Q: The target is an archaeal ArsR family transcriptional regulator: MSIEIDDDIIRKISELFLHSDAIKLLIALYGKEMALVSVAEEIAGKYAISILVKLKLARLYKVNRTIVIALTDKGRNISRAVWEIYSMWKGVKHATQAT

The starting minibinder is: NDYDDDEDDQTIFARRLRELLNLLRSLLDDPEFRRFLREEGEEDFRRAQRIYRRLREKLDAGDGNFTDEDVRKFVELYQIVRSLLRRFREWRAR

A model of the two together, with the target as the first chain:
């Protein structure tokens, strides 16, 4: 069985990780999965939002005058993965669980 | 499902709200979820209950005119429910 690596997927991964503000926003949305766009802008800026929407990791919708950002199913899964990488780099829980 | 060409914001919101309220009711039918709430989630659940009742009343009234405050409360309720669901799955796996 051959291993086929999809270059389009690799390009999307590269695009995501080139933008630290997008990574920050994904971590901020992990677990809660939805936020007011105004809150997301305060955390990571408008550009981060546009990156997540472009990569289909988040979706925007407007109700009345309020705009909401919500993770897609793919965004949820990737936000968990990114949060796990962040946690490993920080080393907090793994370093304190000596047994 | 959620597209820029949707022109009826109030209908989309009502559908998403109904889905969230139905999810919460479904979770409350699970005795394990109720036990989890008693052990770890009671404070967050009380907050969720107050928001749930307010939004449920408005949804049941059927006028479909949800305000910006209603949307903010929905987002808060959504965040609480998703957080509780994640914590419940972790709690159950212990």
């Amino acid at each position: 069985m051959s291993i086929e690596i999809d270059d389009d997927i690799i390009r999307k991964i590269s695009e995501l990780f080139l933008h630290s503000d997008a990574i920050k926003l994904l971590i901020a949305l992990y677990g809660k999965e939805m936020a007011l766009v105004s809150v997301a802008e305060e955390i990571a800026g408008k550009y981060a939002i546009s990156i997540l929407v472009k990569l289909k990791l988040a979706r925007l919708y407007k109700v009345n005058r309020t705009i909401v950002i919500a993770l897609t199913d793919k965004g949820r899964n990737i936000s968990r993965a990114v949060w796990e990488i962040y946690s490993m780099w920080k080393g907090v829980k793994h370093a304190t669980q000596a047994t | 499902n959620d597209y820029d060409d949707d022109e009826d914001d109030q209908t989309i919101f009502a559908r998403r709200l109904r889905e969230l309220l139905n999810l919460l009711r479904s979770l409350l039918d699970d005795p394990e979820f109720r036990r989890f709430l008693r052990e770890e989630g009671e404070e967050d659940f009380r907050r969720a209950q107050r928001i749930y009742r307010r939004l449920r009343e408005k949804l049941d009234a059927g006028d479909g005119n949800f305000t910006d405050e209603d949307v903010r409360k929905f987002v808060e309720l959504y965040q609480i429910v998703r957080s509780l669901l994640r914590r419940f799955r972790e709690w159950r796996a212990r």

A: Every structure and binding outcome here is a computed prediction, not a measurement.

Q: Does the N1S, R72K, R86Q mutant lose affinity for the target?

A: Binder R72 rests on target L36, R86 grazes target Y30 and G31, and N1 has no stable contact. No, predicted affinity is preserved. K72 still meets target L36, suggesting either long side chain serves, while S1 and Q86 hold no contacts. The starting design remains the parent, the best so far.

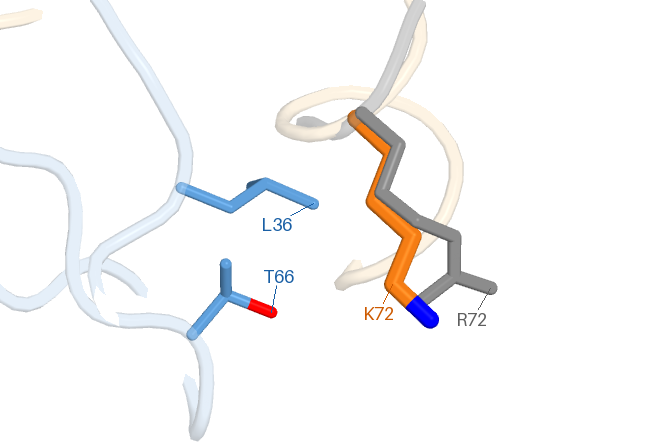
R72K near target L36 and T66, with the old side chain gray, the new one orange and target residues blue. The close-ups each come from a single predicted structure, whose polar contacts are dashed; the text counts only contacts that most of the models share.

Q: Is D68E, F74N, R82K better, worse or equivalent?

A: Binder D68 hydrogen-bonds to target N64, R65 and T66, F74 contacts target M34, and R82 forms a salt bridge with target E33. The prediction is far worse. K82 keeps the bridge, but E68 loses the hydrogen bonds and N74 the packing, either of which could be responsible.

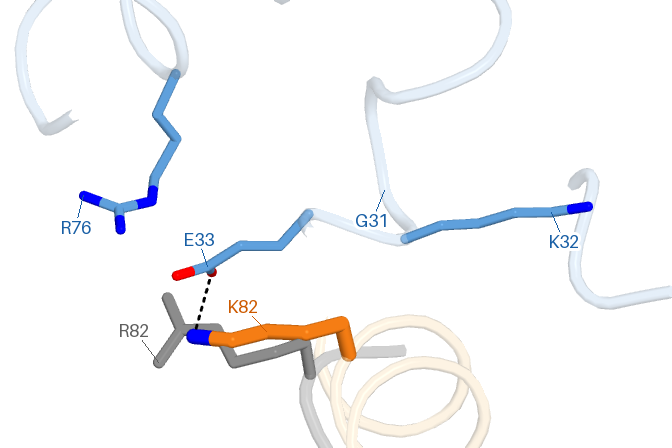
R82K beside target G31, K32, E33 and R76.

Q: With D68H, R72L, V75M, is binding increased, decreased or unchanged?

A: Besides D68's hydrogen bonds and R72's packing, this involves binder V75, seated on target M34, A35 and V68. Modelled binding is decreased. H68 bonds only to target T66, all three new residues touch target L36, and the binder shifts. The larger H68 and M75 may fit poorly.

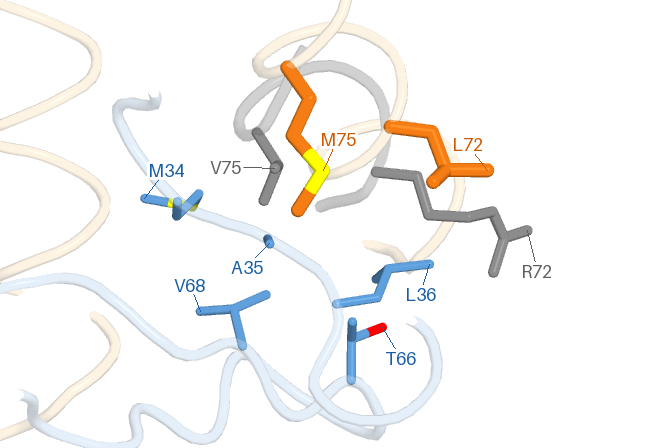
V75M and R72L with target M34, A35, L36 and V68.

Q: Do F74W, Q79W and R86L cost affinity?

A: Binder F74 lies on target M34, Q79 touches target K32 and bonds to M34's backbone, and R86 is peripheral. Yes, a large loss is predicted. Both tryptophans keep those contacts, but the binder moves and its R82 stops packing against target E33, perhaps to accommodate the bulky rings.

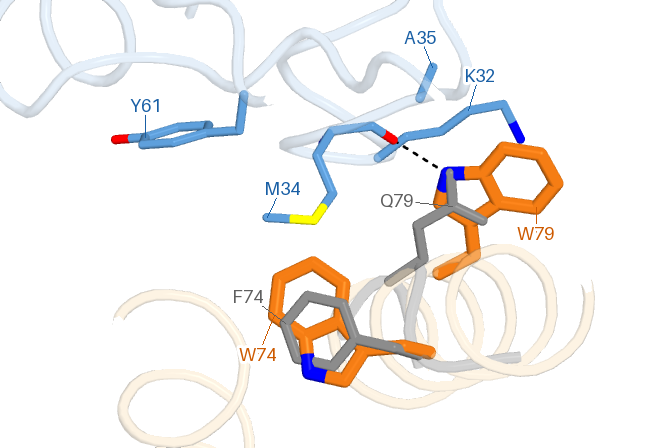
Q79W and F74W with target K32, M34, A35 and Y61.

Q: How does D9A, Q10M, R86P compare with the parent?

A: Binder D9 contacts target V63, while Q10 and R86 only skim the target. It is a worse predicted binder. M10 takes over the V63 contact, and binder D68 lets go of target N64. Proline, lacking a backbone NH, may also disturb the binder's third helix.

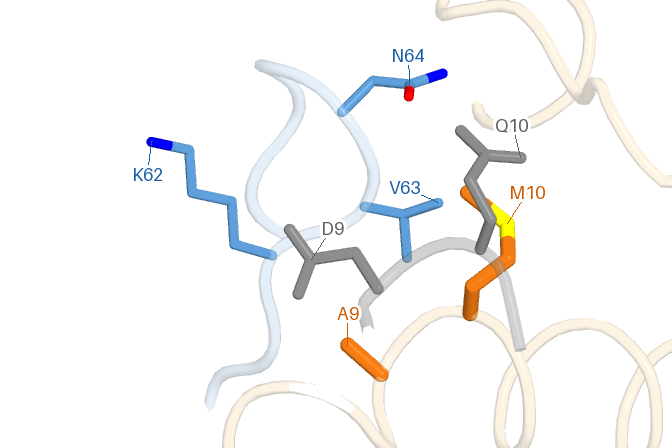
D9A and Q10M near target K62, V63 and N64.

Q: How would you classify D9E, R72Y, V75I, Q79L?

A: The old residues touch target V63, L36, the patch around M34, and K32, respectively. Predicted binding is sharply decreased. No reliable bound arrangement emerges, so contacts cannot identify the cause.

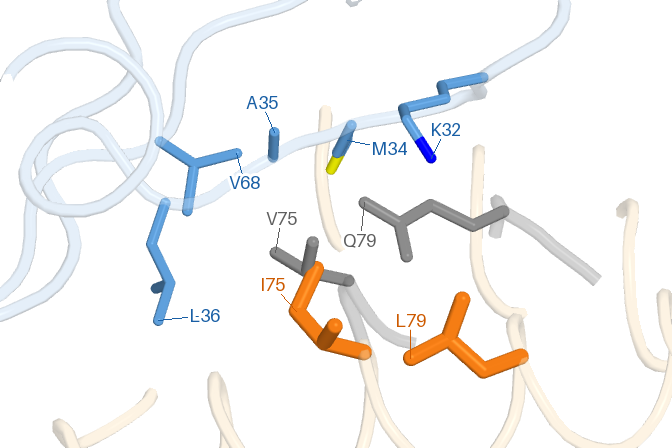
V75I and Q79L with target K32, M34, A35, L36 and V68.

Q: Does D2M, Q10L, R86Q lose affinity?

A: Binder D2 touches target R59, and Q10 and R86 make glancing contacts. No, computed affinity holds. M2 leaves target R59, L10 brushes target V63, and Q86 hydrogen-bonds to target Y30. The R59 contact appears dispensable.

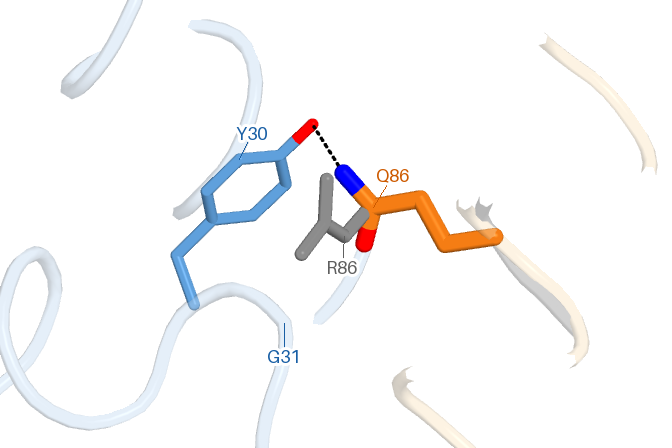
R86Q beside target Y30 and G31.

Q: What is your evaluation of D2V, D68L, R82Y?

A: Binder D2 meets target R59, D68 grips target N64 through T66, and R82 pairs with target E33. It is predicted to bind far worse, with no dependable placement. Leucine cannot supply aspartate's hydrogen bonds, nor tyrosine a salt bridge, so two polar anchors probably disappear together.

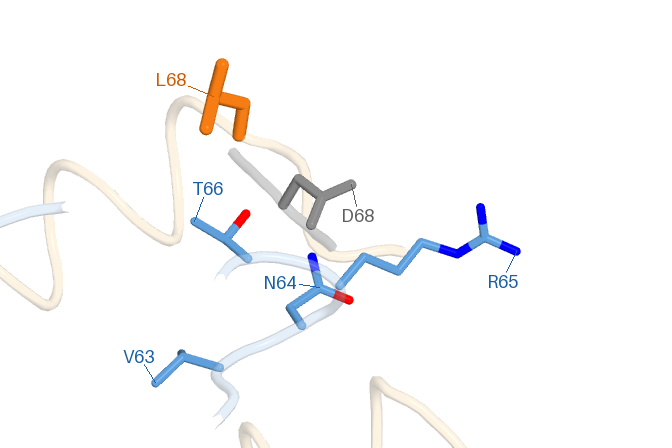
D68L with target V63, N64, R65 and T66.

Q: Does Y78F, R82K, W91S raise binding, lower it or leave it unchanged?

A: Binder Y78 lies against target E33 and M34, R82 pairs with that glutamate, and W91 has no lasting contact. Predicted binding is essentially unchanged. F78 keeps target M34, and K82 touches target E33 without a salt bridge. The tyrosine hydroxyl seems unnecessary.

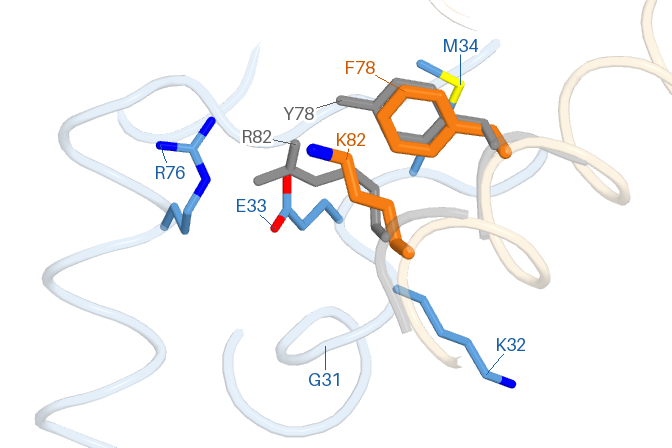
R82K and Y78F near target K32, E33, M34 and R76.

Q: Is affinity lost with Q10S, Q79I, R86L?

A: Binder Q79 contacts target K32 and the M34 backbone, while Q10 and R86 sit at the margins. No, modelled affinity is preserved. I79 keeps the packing but loses the hydrogen bond, and L86 settles onto target Y30, possibly compensating.

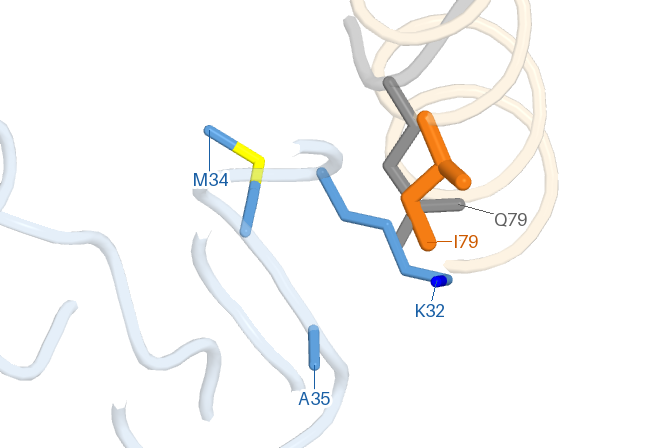
Q79I beside target K32, M34 and A35.

Q: Is R16F, R82K, R86L better, worse or equivalent?

A: Binder R16 packs against and hydrogen-bonds to target Y61. R82 pairs with target E33 but lies near the positive target R76, and R86 grazes target Y30 and G31. This is a better predicted binder and becomes the parent.

F16 rests on target Y61 and L86 on target Y30. K82 keeps the salt bridge, adds target K32 and is no longer close to target R76. Nonpolar side chains probably suit the two tyrosine rings, and repulsion may ease. No replacement earns sole credit, since K82 and L86 each also occur in mutants that only match the start.

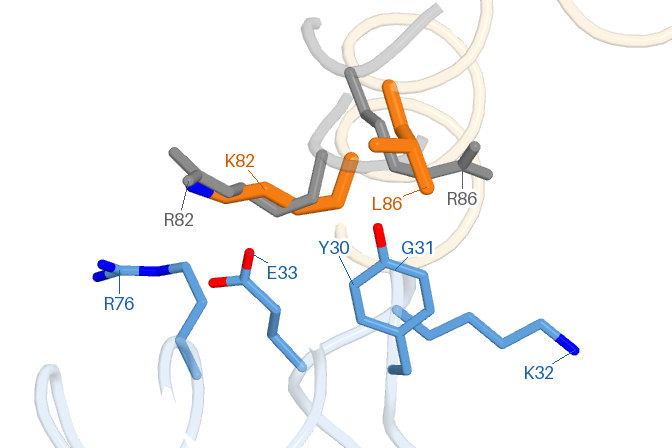
R82K and R86L with target Y30, K32, E33 and R76.

Q: On that parent, how do you classify D68S, Y78R, L86E?

A: Binder D68 holds target N64 through T66, Y78 covers target E33 and M34, and L86 meets target Y30. Computed binding is greatly decreased. The binder adopts a different orientation, with S68 detached, R78 paired with target E33, and E86 reaching target R59 and Y61. New salt bridges apparently cannot replace the original anchoring.

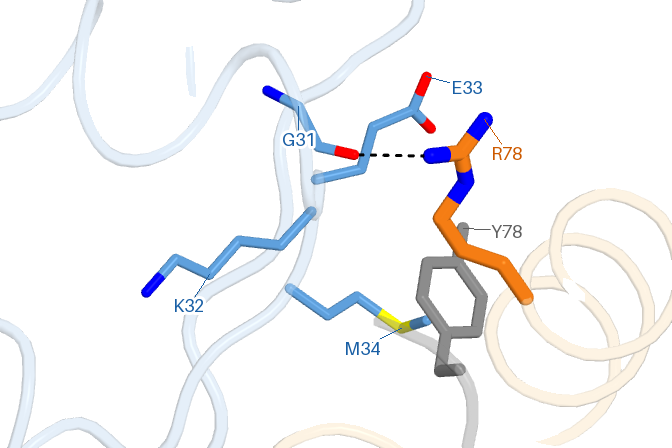
Y78R near target G31, K32, E33 and M34.

Q: Does D9E, F16M, Y78F lose affinity?

A: In this parent, D9 touches target K62, F16 target Y61, and Y78 target E33 and M34. No, predicted affinity is maintained. M16 and F78 retain those partners, suggesting they are adequate substitutes, while E9 reaches target V63 and the N64 backbone. The parent stays.

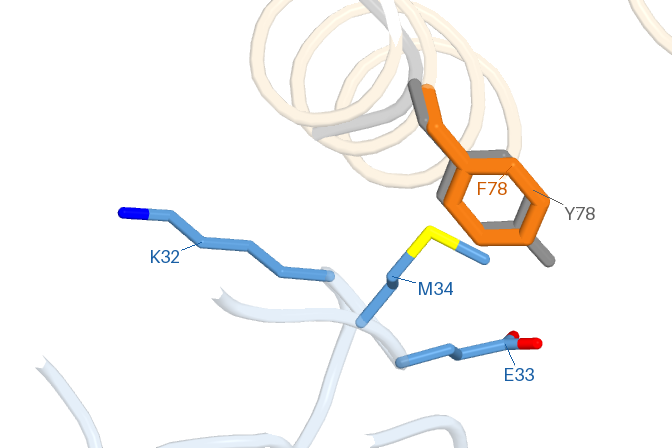
Y78F beside target K32, E33 and M34.

Q: How does D9E, F16L, Y78D rate?

A: The same contacts are at stake, with target K62, Y61, E33 and M34. It is a far worse predicted binder. E9 again bonds to target N64 and L16 keeps target Y61, but D78 touches only target M34. Trading a ring for a negative charge near target E33 is the likeliest problem, though L16 could contribute.

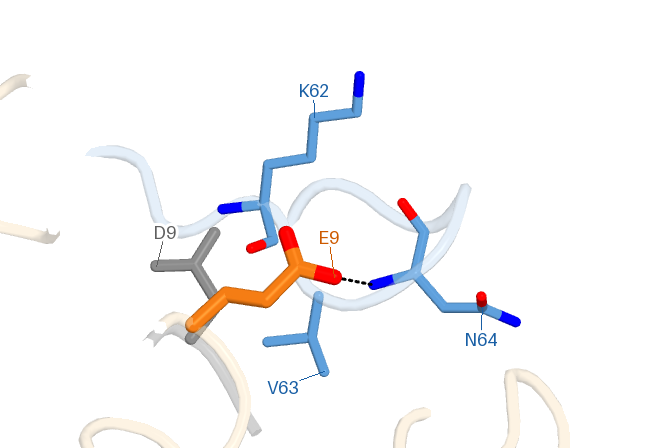
D9E with target K62, V63 and N64.

Q: Is binding increased, decreased or unchanged by D9G, F16R, K82R, L86R?

A: The old residues contact target K62, Y61, K32 with E33, and Y30, respectively. Predicted binding is decreased. G9, R16 and R86 scarcely reach the target, and R82 keeps its salt bridge but approaches target R76. Restoring the arginines seems to undo useful packing, and glycine may loosen the binder's first helix.

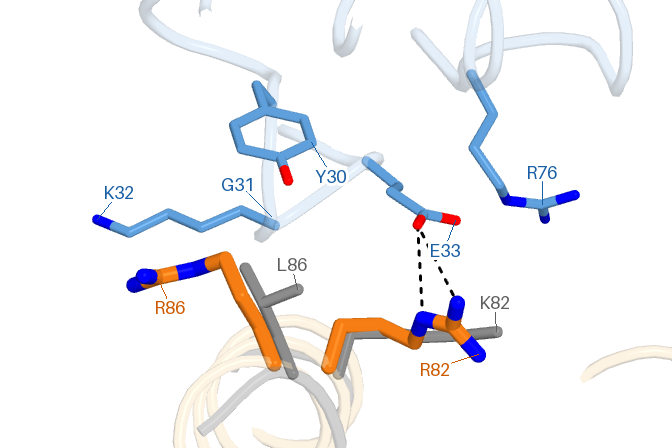
K82R and L86R near target Y30, K32, E33 and R76.

Q: Does T67A, D68S, R72E give up affinity?

A: Binder T67 brushes target N64, D68 bonds to target N64 through T66, and R72 leans on target L36. Yes, the computed loss is large. A67 and E72 keep similar contacts, but S68 bonds only to target T66. Serine probably cannot reproduce the carboxylate's network, although the charge reversal at 72 may matter too.

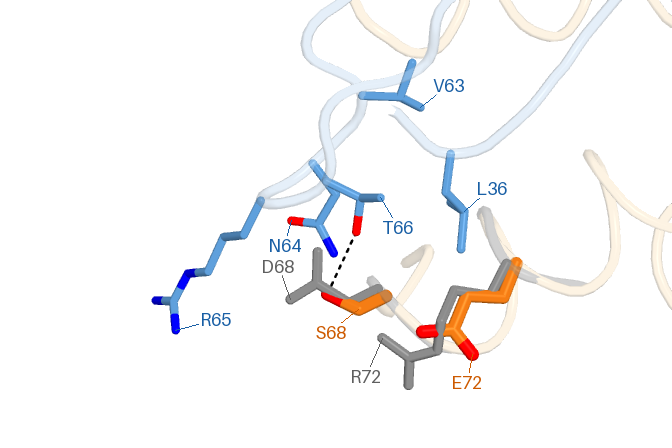
D68S and R72E with target L36, N64, R65 and T66.

Q: How do you evaluate Q10R, F13V, Y78F, Q79M?

A: Binder F13 sits on target V63, which Q10 grazes, while Y78 and Q79 span target K32 through M34. The prediction is far worse, with no trustworthy complex. Y78F is tolerated in earlier mutants, so suspicion falls on the others, perhaps the loss of F13's ring.

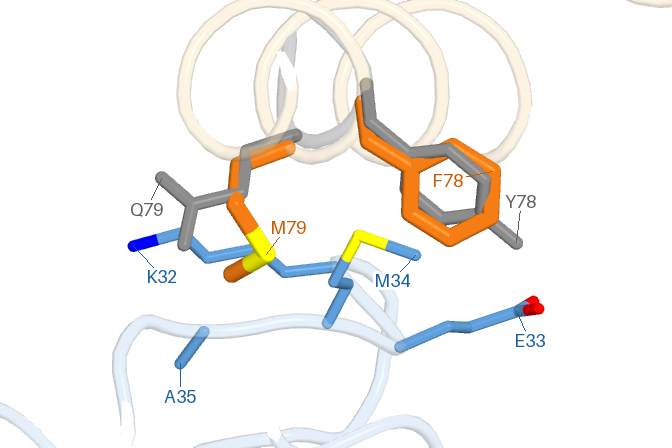
Y78F and Q79M, overlaid on the parent's pose, with target K32, E33, M34 and A35.

Q: How would you classify D2N, D8E, D9Q, F16M?

A: The parent's D2 and D8 have no stable contacts, D9 touches target K62, and F16 touches target Y61. Predicted binding is increased, and this mutant becomes the parent. Q9 and M16 keep the same partners, N2 and E8 remain free, and binder K82 now lies near target R76. The contacts do not explain the gain.

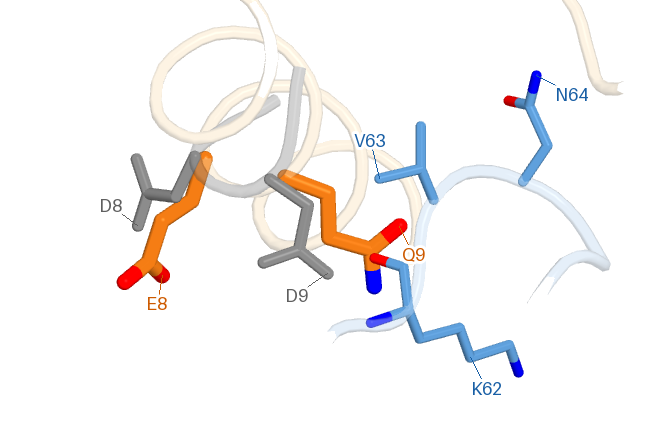
D9Q and D8E near target K62, V63 and N64.

Q: Does F74A, V75D, Y78F lose affinity?

A: All three old residues contact target M34, with V75 also against target A35, L36 and V68. Yes, predicted affinity falls steeply, and no reliable placement is found. Removing F74's ring and putting a charge into a nonpolar patch probably dismantle the interface's center.

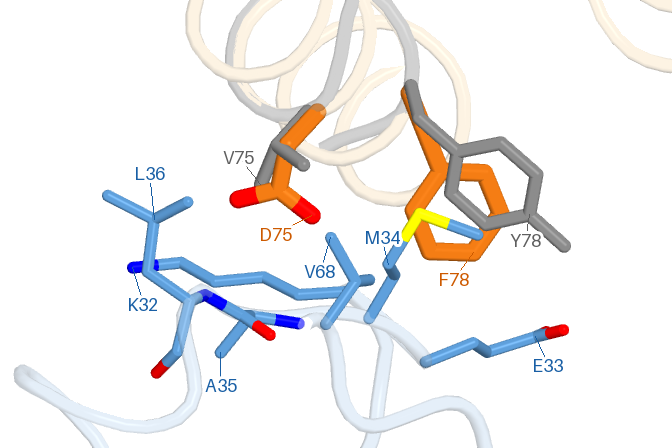
V75D and Y78F, overlaid on the parent's pose, with target E33, M34, A35, L36 and V68.

Q: Which design is best overall?

A: The best predicted binder carries D2N, D8E, D9Q, R16M, R82K and R86L relative to the start, and its interface is confidently modelled: NNYDDDEEQQTIFARMLRELLNLLRSLLDDPEFRRFLREEGEEDFRRAQRIYRRLREKLDAGDGNFTDEDVRKFVELYQIVKSLLLRFREWRAR

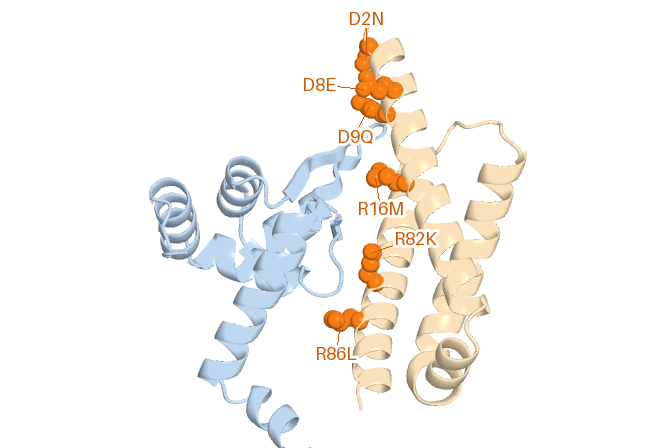
The final complex, with the target pale blue, the binder pale orange and side chains that differ from the start as orange spheres.

Q: What does this target want from a binder?

A: The predictions favor a nonpolar center, with binder F74, V75 and an aromatic residue at 78 gathered around target M34. Beside it, they favor aspartate at binder 68, accepting hydrogen bonds from the target's R65 and T66 backbone. Every mutant altering 68, 74 or 75 fares worse, though always with other replacements present. Binder F13 and V71 cover target V63, and arginine or lysine at 72 lies along target L36.

Toward the edges, the predictions favor methionine or phenylalanine at binder 16 against target Y61, leucine at 86 against target Y30, and lysine at 82 paired with target E33. They disfavor mutants that put charge at binder 75 or 78, tryptophans at 74 and 79 together, or proline in the third helix.